Single substitutions in a minibinder against a Chloroflexota aspartate/glutamate racemase family protein

Target sequence: MTRKVGMVHTVERLIPMWDELAEEMMPGTEVVHLVDEGLLKEIVAGGELTEERVSRLASLASAAEASGAEAIMLTCSTIGPAVDTAKESVDVPFLKVDEAMADQAVQLGPRIGVIATLHTTLTPTSDLVRARASTQGREVQVETVLCQGAFEALGAGDTDTHDSIVIDRLKELMDRVDVVVLAQATMARVADLISDEDKVVPILSSPRLGVERLRSVVAGE

Starting binder sequence: QIKLTAEQIYELVFMLMFEEYQRNPKIPKKEALEWFKKLIEMYKNGASAEELRQHFLKYMEWAASQ

Predicted starting complex, target first:
């Protein structure tokens, strides 16, 4: 019997990346993708995450479960908090993509740096790290860093300025912490531009750790 | 229900506009960058969440017409 997992997405374009990770890490497992690109657009247009929109997320999770998915992962960290409510609509595990990353950061701490180019990822990621530390009974010191100007530079087509700002903030943060958490998976490319010699602490990102957690949950571990 | 702040709206609008640009090869780069620059200026000048949402909707309509 082929095992099945579900992934719930707000962005269709990234599905090939998720398929590559799943093929590498969960070979032979069928991945069912449920995409609602309208969800984030409607949240933005209406200015709020309503109960109806949380219910819509829950319906996607229920559809994955009904198709035979043994576990489900939301791949969007921005609406990750909605999973706490939406998971009550399914009997199978429903995971946040960044939870495994947060758990590993807590294990590597106690000084944890969370870095982002956007407040909408920085805040929920830092909150998740603190929540996971509490769950593990560990005291941690979370430092948050916003790479001011980097996102705007990227939007202006100035990748060099974006990368320079991120690198500078990463290097400064690494000197003060035991582990760095990238609140946006897209920052991993920029972190890779830093020489191994300059990477004085682990730098974590969510996609690979998220799929690893999904694999573990399906295997019963 | 969770209401989004103007900052959250700004960042989500920017992200969604950028994603649409990357998804649709018919969108010309030069014009898209002007839309992004306008959003940045609006936010820096204190645009309301509603003004930012309207800019998003106009961009999406423009992008669809390409």
């Amino acid at each position: 019997m082929t095992r099945k997992v579900g992934m719930v997405h707000t962005v269709e374009r990234l599905i090939p990346m998720w398929d590559e990770l799943a093929e590498e890490m969960m070979p032979g497992t069928e991945v069912v993708h449920l995409v609602d690109e309208g969800l984030l657009k409607e949240i933005v247009a209406g200015g709020e995450l309503t109960e109806e929109r949380v219910s819509r997320l829950a319906s996607l999770a229920s559809a994955a479960e009904a198709s035979g998915a043994e576990a489900i992962m939301l791949t969007c960290s921005t609406i990750g908090p909605a999973v706490d409510t939406a998971k009550e609509s399914v009997d199978v595990p429903f995971l946040k993509v960044d939870e495994a990353m947060a758990d590993q950061a807590v294990q590597l701490g106690p000084r944890i740096g969370v870095i982002a180019t956007l407040h909408t990822t920085l805040t929920p990621t830092s909150d998740l790290v603190r929540a996971r530390a509490s769950t593990q009974g560990r005291e941690v010191q979370v430092e948050t860093v916003l790479c001011q100007g980097a996102f705007e530079a990227l939007g202006a087509g100035d990748t060099d300025t974006h990368d320079s700002i991120v690198i500078d903030r990463l290097k400064e943060l690494m000197d003060r912490v035991d582990v760095v958490v990238l609140a946006q998976a897209t920052m991993a490319r920029v972190a890779d531009l830093i020489s191994d010699e300059d990477k004085v602490v682990p730098i974590l990102s969510s996609p690979r750790l998220g799929v690893e957690r999904l694999r573990s949950v399906v295997a019963g571990e | 229900q969770i209401k989004l702040t103007a900052e959250q709206i700004y960042e989500l609008v920017f992200m969604l506009m950028f994603e649409e640009y990357q998804r649709n090869p018919k969108i010309p780069k030069k014009e898209a960058l002007e839309w992004f620059k306008k959003l940045i200026e609006m936010y820096k000048n204190g645009a309301s969440a509603e003004e930012l949402r309207q800019h998003f909707l106009k961009y999406m309509e423009w992008a669809a017409s390409q």

The target was an aspartate/glutamate racemase family protein from Chloroflexota, and the binder was a 66-residue, three-helix miniprotein. The site comprised a target helix bearing L40, K41, V44 and A45, the following loop from G47 to T50, the segment from L118 to T120, and a helical patch from F151 to A156, together with V11 and R13. Binder helix 1 ran across most of this surface, while helix 2 lay against the patch around G155 and helix 3 against the helix around V44.

All complexes were computational models, and the binding outcomes were predicted from them rather than measured. Each variant carried one substitution in the binder and was compared with the parent sequence, meaning the best design up to that point.

1. Substitution of A to Y at position 32 increased predicted affinity. The alanine, in helix 2, had made no consistent contact with the target, whereas the longer tyrosine rested on target G155 and hydrogen-bonded to its backbone. Glycine leaves the main chain accessible, which probably suited a flat ring with a polar tip. This variant became the parent sequence.

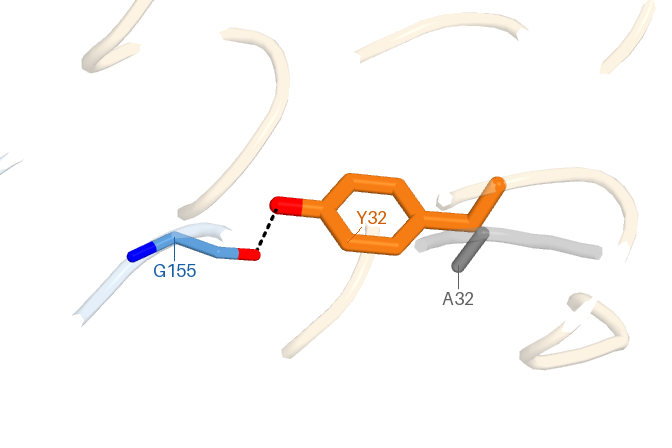
A to Y at position 32 beside target G155, with the old side chain in gray, the new one in orange and the target in blue. Throughout, dashed lines are the polar contacts of just the one model drawn; the text counts only contacts that most of the models share.

2. F to N at position 14, in helix 1, was predicted to be neutral. Phenylalanine had packed against target F151 and E152, while the smaller asparagine reached only F151. Binder Y10 gained packing against E152, perhaps offsetting this and other lost contacts. The parent sequence was kept.

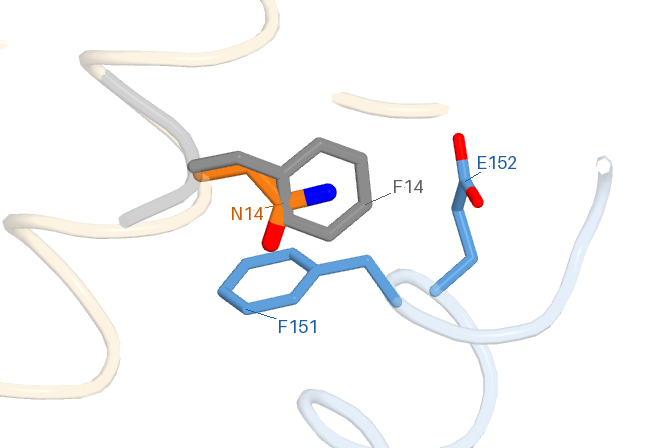
F to N at position 14, with target F151 and E152.

3. Predicted affinity was essentially unchanged by I to T at position 40. This helix 2 isoleucine had leaned on target E152, and threonine formed no lasting contact in its place, suggesting that the packing contributed little. The substitution was not carried forward.

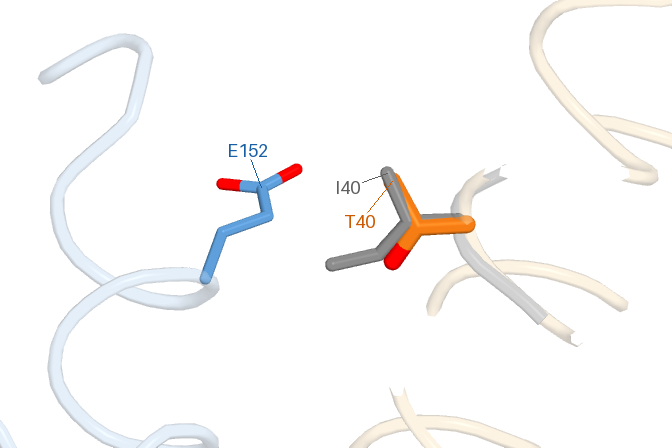
I to T at position 40, with target E152.

4. With Y to F at position 32, predicted affinity decreased. Removing the hydroxyl eliminated the hydrogen bond to the backbone of target G155, and the ring now only grazed that residue. Binder F36 also lost contact with target E152. The hydroxyl therefore appeared to hold the ring against the target, and Y32 was retained.

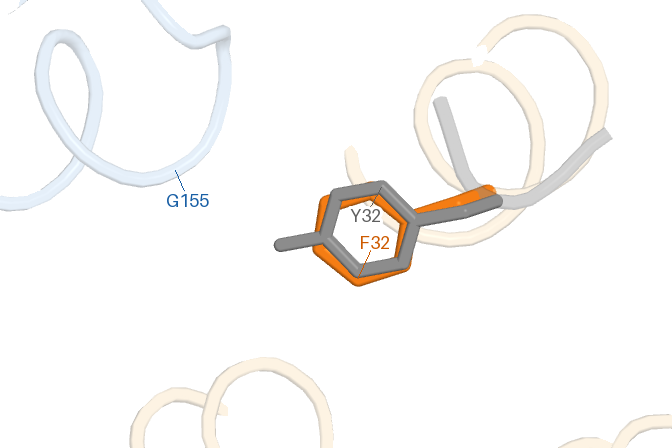
Y to F at position 32, with target G155.

5. F to Y at position 36, in helix 2, left predicted affinity about the same. Both rings lay against target E152 and G155, although tyrosine gave up the contact with A156. Here the added hydroxyl found no hydrogen-bonding partner on the target, and the parent sequence stood.

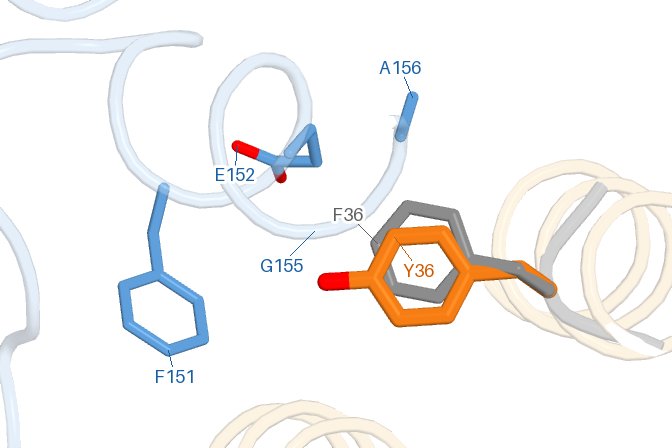
F to Y at position 36, with target F151, E152, G155 and A156.

6. Changing K to Y at position 3 was predicted to be neutral. The lysine, in the binder's N-terminal loop, had only brushed target G47 and E48. Tyrosine packed against E48, but the added contact brought no evident advantage and K3 was kept.

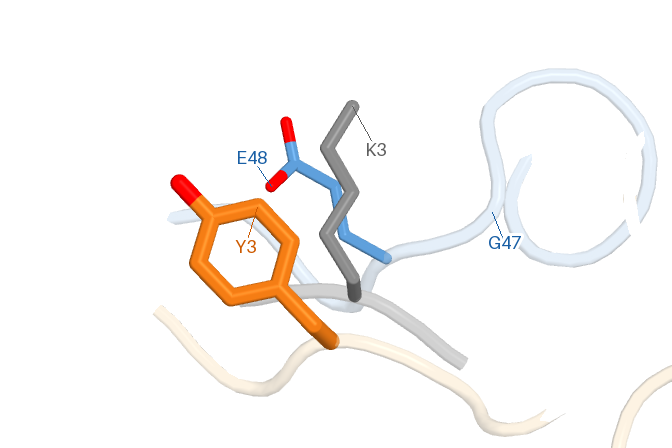
K to Y at position 3, with target G47 and E48.

7. The variant with E to K at position 11 was expected to be a weaker binder. The glutamate, in helix 1, had packed against target L118, H119 and T120 and hydrogen-bonded to the backbone of the latter two. The lysine variant could not be placed reliably on the target, so its contacts were unknown. A carboxylate can accept hydrogen bonds from backbone amides and a lysine side chain cannot, which plausibly explained the loss. E11 was retained.

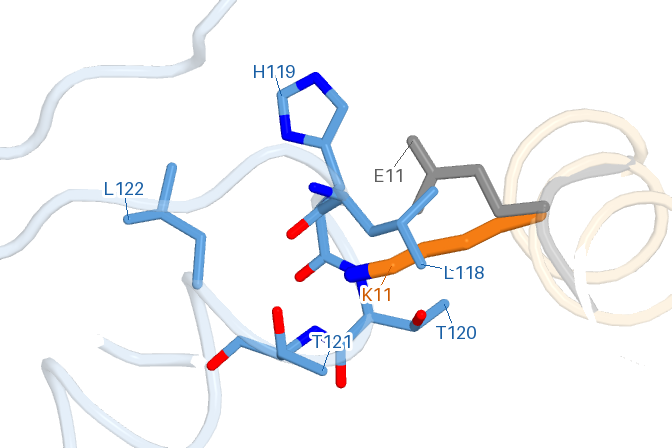
E to K at position 11, with the variant overlaid on the parent's pose beside target L118, H119, T120, T121 and L122.

8. K to H at position 3 had little effect on predicted affinity. Like lysine, histidine made only glancing contact with target G47 and E48, and it was not adopted. Together with the tyrosine result, this suggested a tolerant position at the edge of the interface.

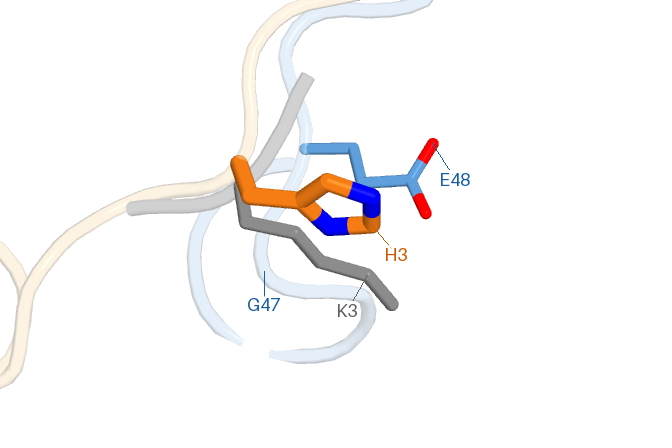
K to H at position 3, with target G47 and E48.

9. Predicted affinity was similar after substitution of I to H at position 9. Both side chains sat on helix 1 at the fringe of target V44 and G47, which may explain why the change in shape and polarity mattered little. The parent sequence was unchanged.

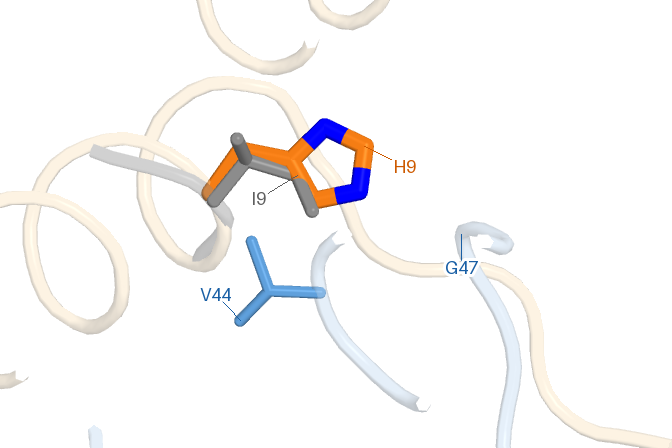
I to H at position 9, with target V44 and G47.

10. E to D at position 11 was predicted to be neutral. Although shorter by one methylene group, aspartate preserved the packing against target L118, H119 and T120 and the backbone hydrogen bonds to H119 and T120. The carboxylate thus seemed more important than the length of its linker. Glutamate stayed in the parent sequence.

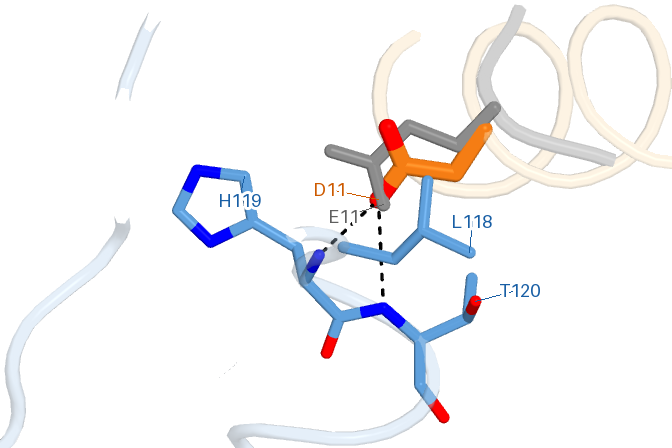
E to D at position 11, with target L118, H119 and T120.

11. Substitution of R to H at position 53, in helix 3, gave comparable predicted affinity. Arginine had hydrogen-bonded to the backbone of target V44 and A45, near the end of their helix. Histidine packed against these residues instead, while V44 gained contact with binder I9 and lost it with L16 and F56. The hydrogen bonds were apparently replaceable in this case, but R53 was kept.

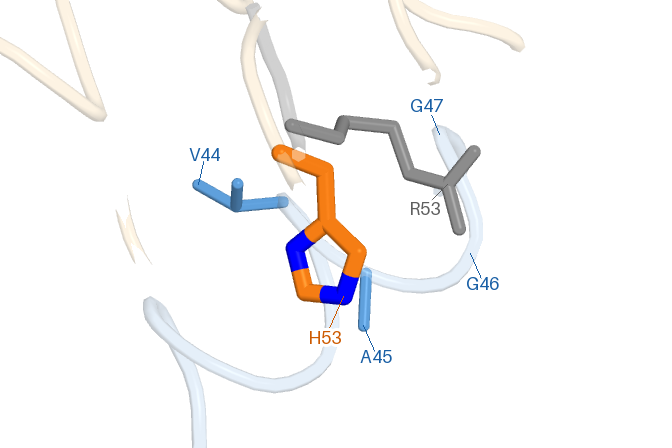
R to H at position 53, with target V44, A45, G46 and G47.

12. For E to M at position 11, predicted affinity was lower. Methionine touched target T78 in place of L118, H119 and T120, and the backbone hydrogen bonds disappeared. Binder F18 also lost its packing against target L154 and G155. New contacts from binder L12 and E19 seemingly could not compensate for the missing carboxylate, and the variant was set aside.

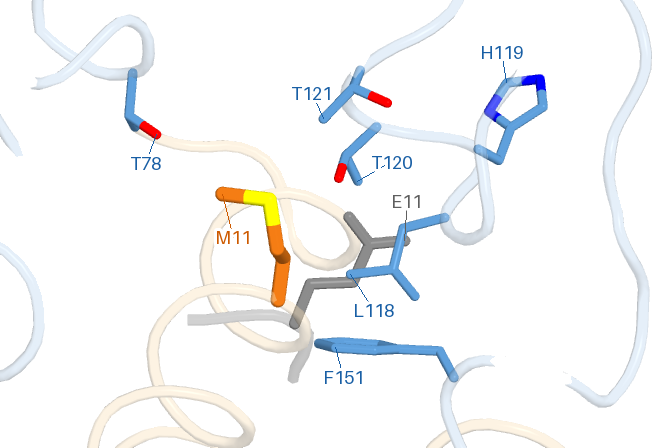
E to M at position 11, with target T78, L118, H119, T120, T121 and F151.

13. R to L at position 53 was predicted to be deleterious. A leucine side chain cannot reproduce arginine's hydrogen bonds to the backbone of target V44 and A45. However, the modeled binding arrangement was too uncertain to show what leucine did instead. The parent sequence was retained.

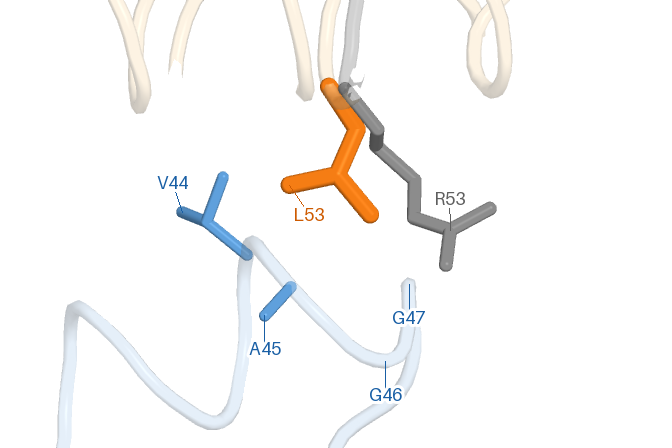
R to L at position 53, with the variant overlaid on the parent's pose beside target V44, A45, G46 and G47.

14. Changing R to M at position 53 decreased predicted affinity. Methionine packed against target V44 and A45 without hydrogen-bonding to them. Histidine had done likewise at no apparent cost, so these contacts alone did not explain the difference. The exposed carbonyls at the helix end may have favored a polar neighbor, and R53 remained.

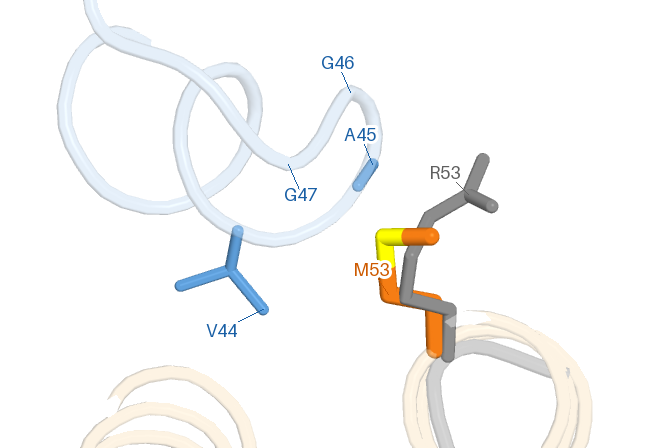
R to M at position 53, with target V44, A45, G46 and G47.

15. With V to S at position 13, in helix 1, predicted affinity was much higher. Both valine and serine made only marginal contact with target V44, and the one new contact lay elsewhere, between binder L57 and target A45. A smaller side chain may have let helix 3 settle closer, but the contacts did not account for so large a gain. This variant became the parent sequence.

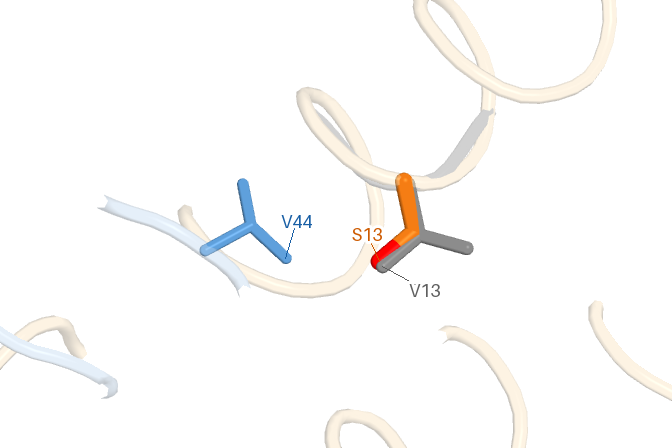
V to S at position 13, with target V44.

16. The variant with F to M at position 14 was expected to be a much stronger binder. Methionine kept the packing against target F151 and E152, while binder Y10 gained packing against E152 and binder L12 against target T120. Binder M15 shifted from target F151 to L118, and binder M60 lost contact with target K41. A flexible hydrophobic chain may have seated helix 1 better than the rigid ring or the short asparagine, although asparagine was tested before S13 was present. M14 was carried forward.

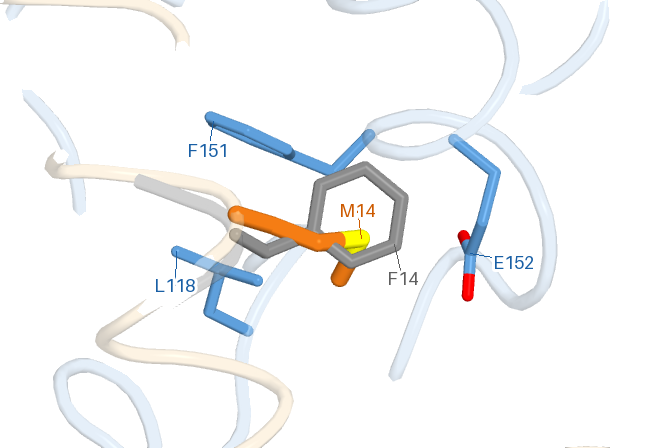
F to M at position 14, with target L118, F151 and E152.

17. E to M at position 19, in helix 1, left predicted affinity largely unchanged. Methionine maintained the packing against target V11 but lost the salt bridge to target R13, suggesting that this charge pair added little net benefit. The substitution was not adopted.

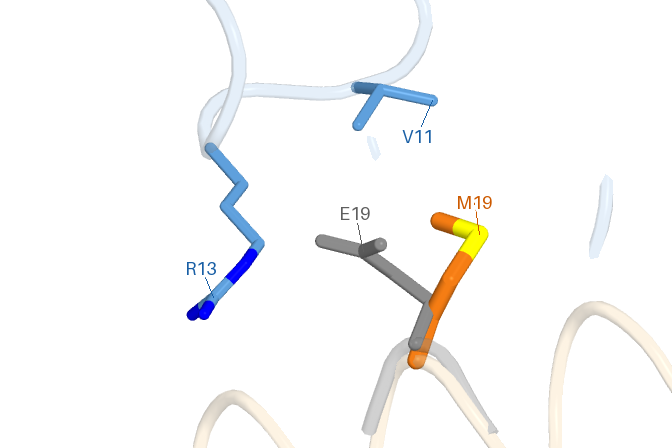
E to M at position 19, with target V11 and R13.

The best design combined A to Y at position 32, V to S at position 13 and F to M at position 14. Its interface was modeled with confidence, and its predicted affinity was much higher than that of the starting binder.

Final binder sequence: QIKLTAEQIYELSMMLMFEEYQRNPKIPKKEYLEWFKKLIEMYKNGASAEELRQHFLKYMEWAASQ

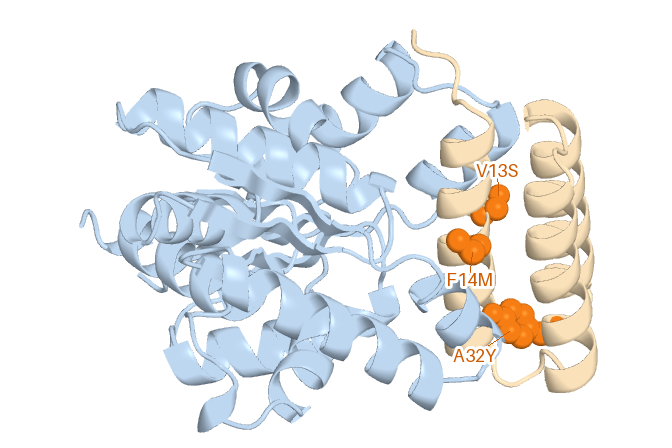
The final complex, with the target in pale blue, the binder in pale orange and the side chains that differ from the start as orange spheres.

Overall, the predictions favored a binder that met exposed target backbone with polar side chains: a carboxylate at position 11 for target H119 and T120, tyrosine at position 32 for G155, and arginine or histidine at position 53 beside V44 and A45. They also strongly favored a small serine at position 13 and a flexible methionine at position 14 against target F151 and E152. Binder L4, L16, F18 and F56 supplied hydrophobic packing in the final model but were not varied, while positions 3, 9, 19, 36 and 40 tolerated the substitutions tested. The choices the predictions advised against were lysine or methionine at position 11, phenylalanine at position 32, and leucine or methionine at position 53.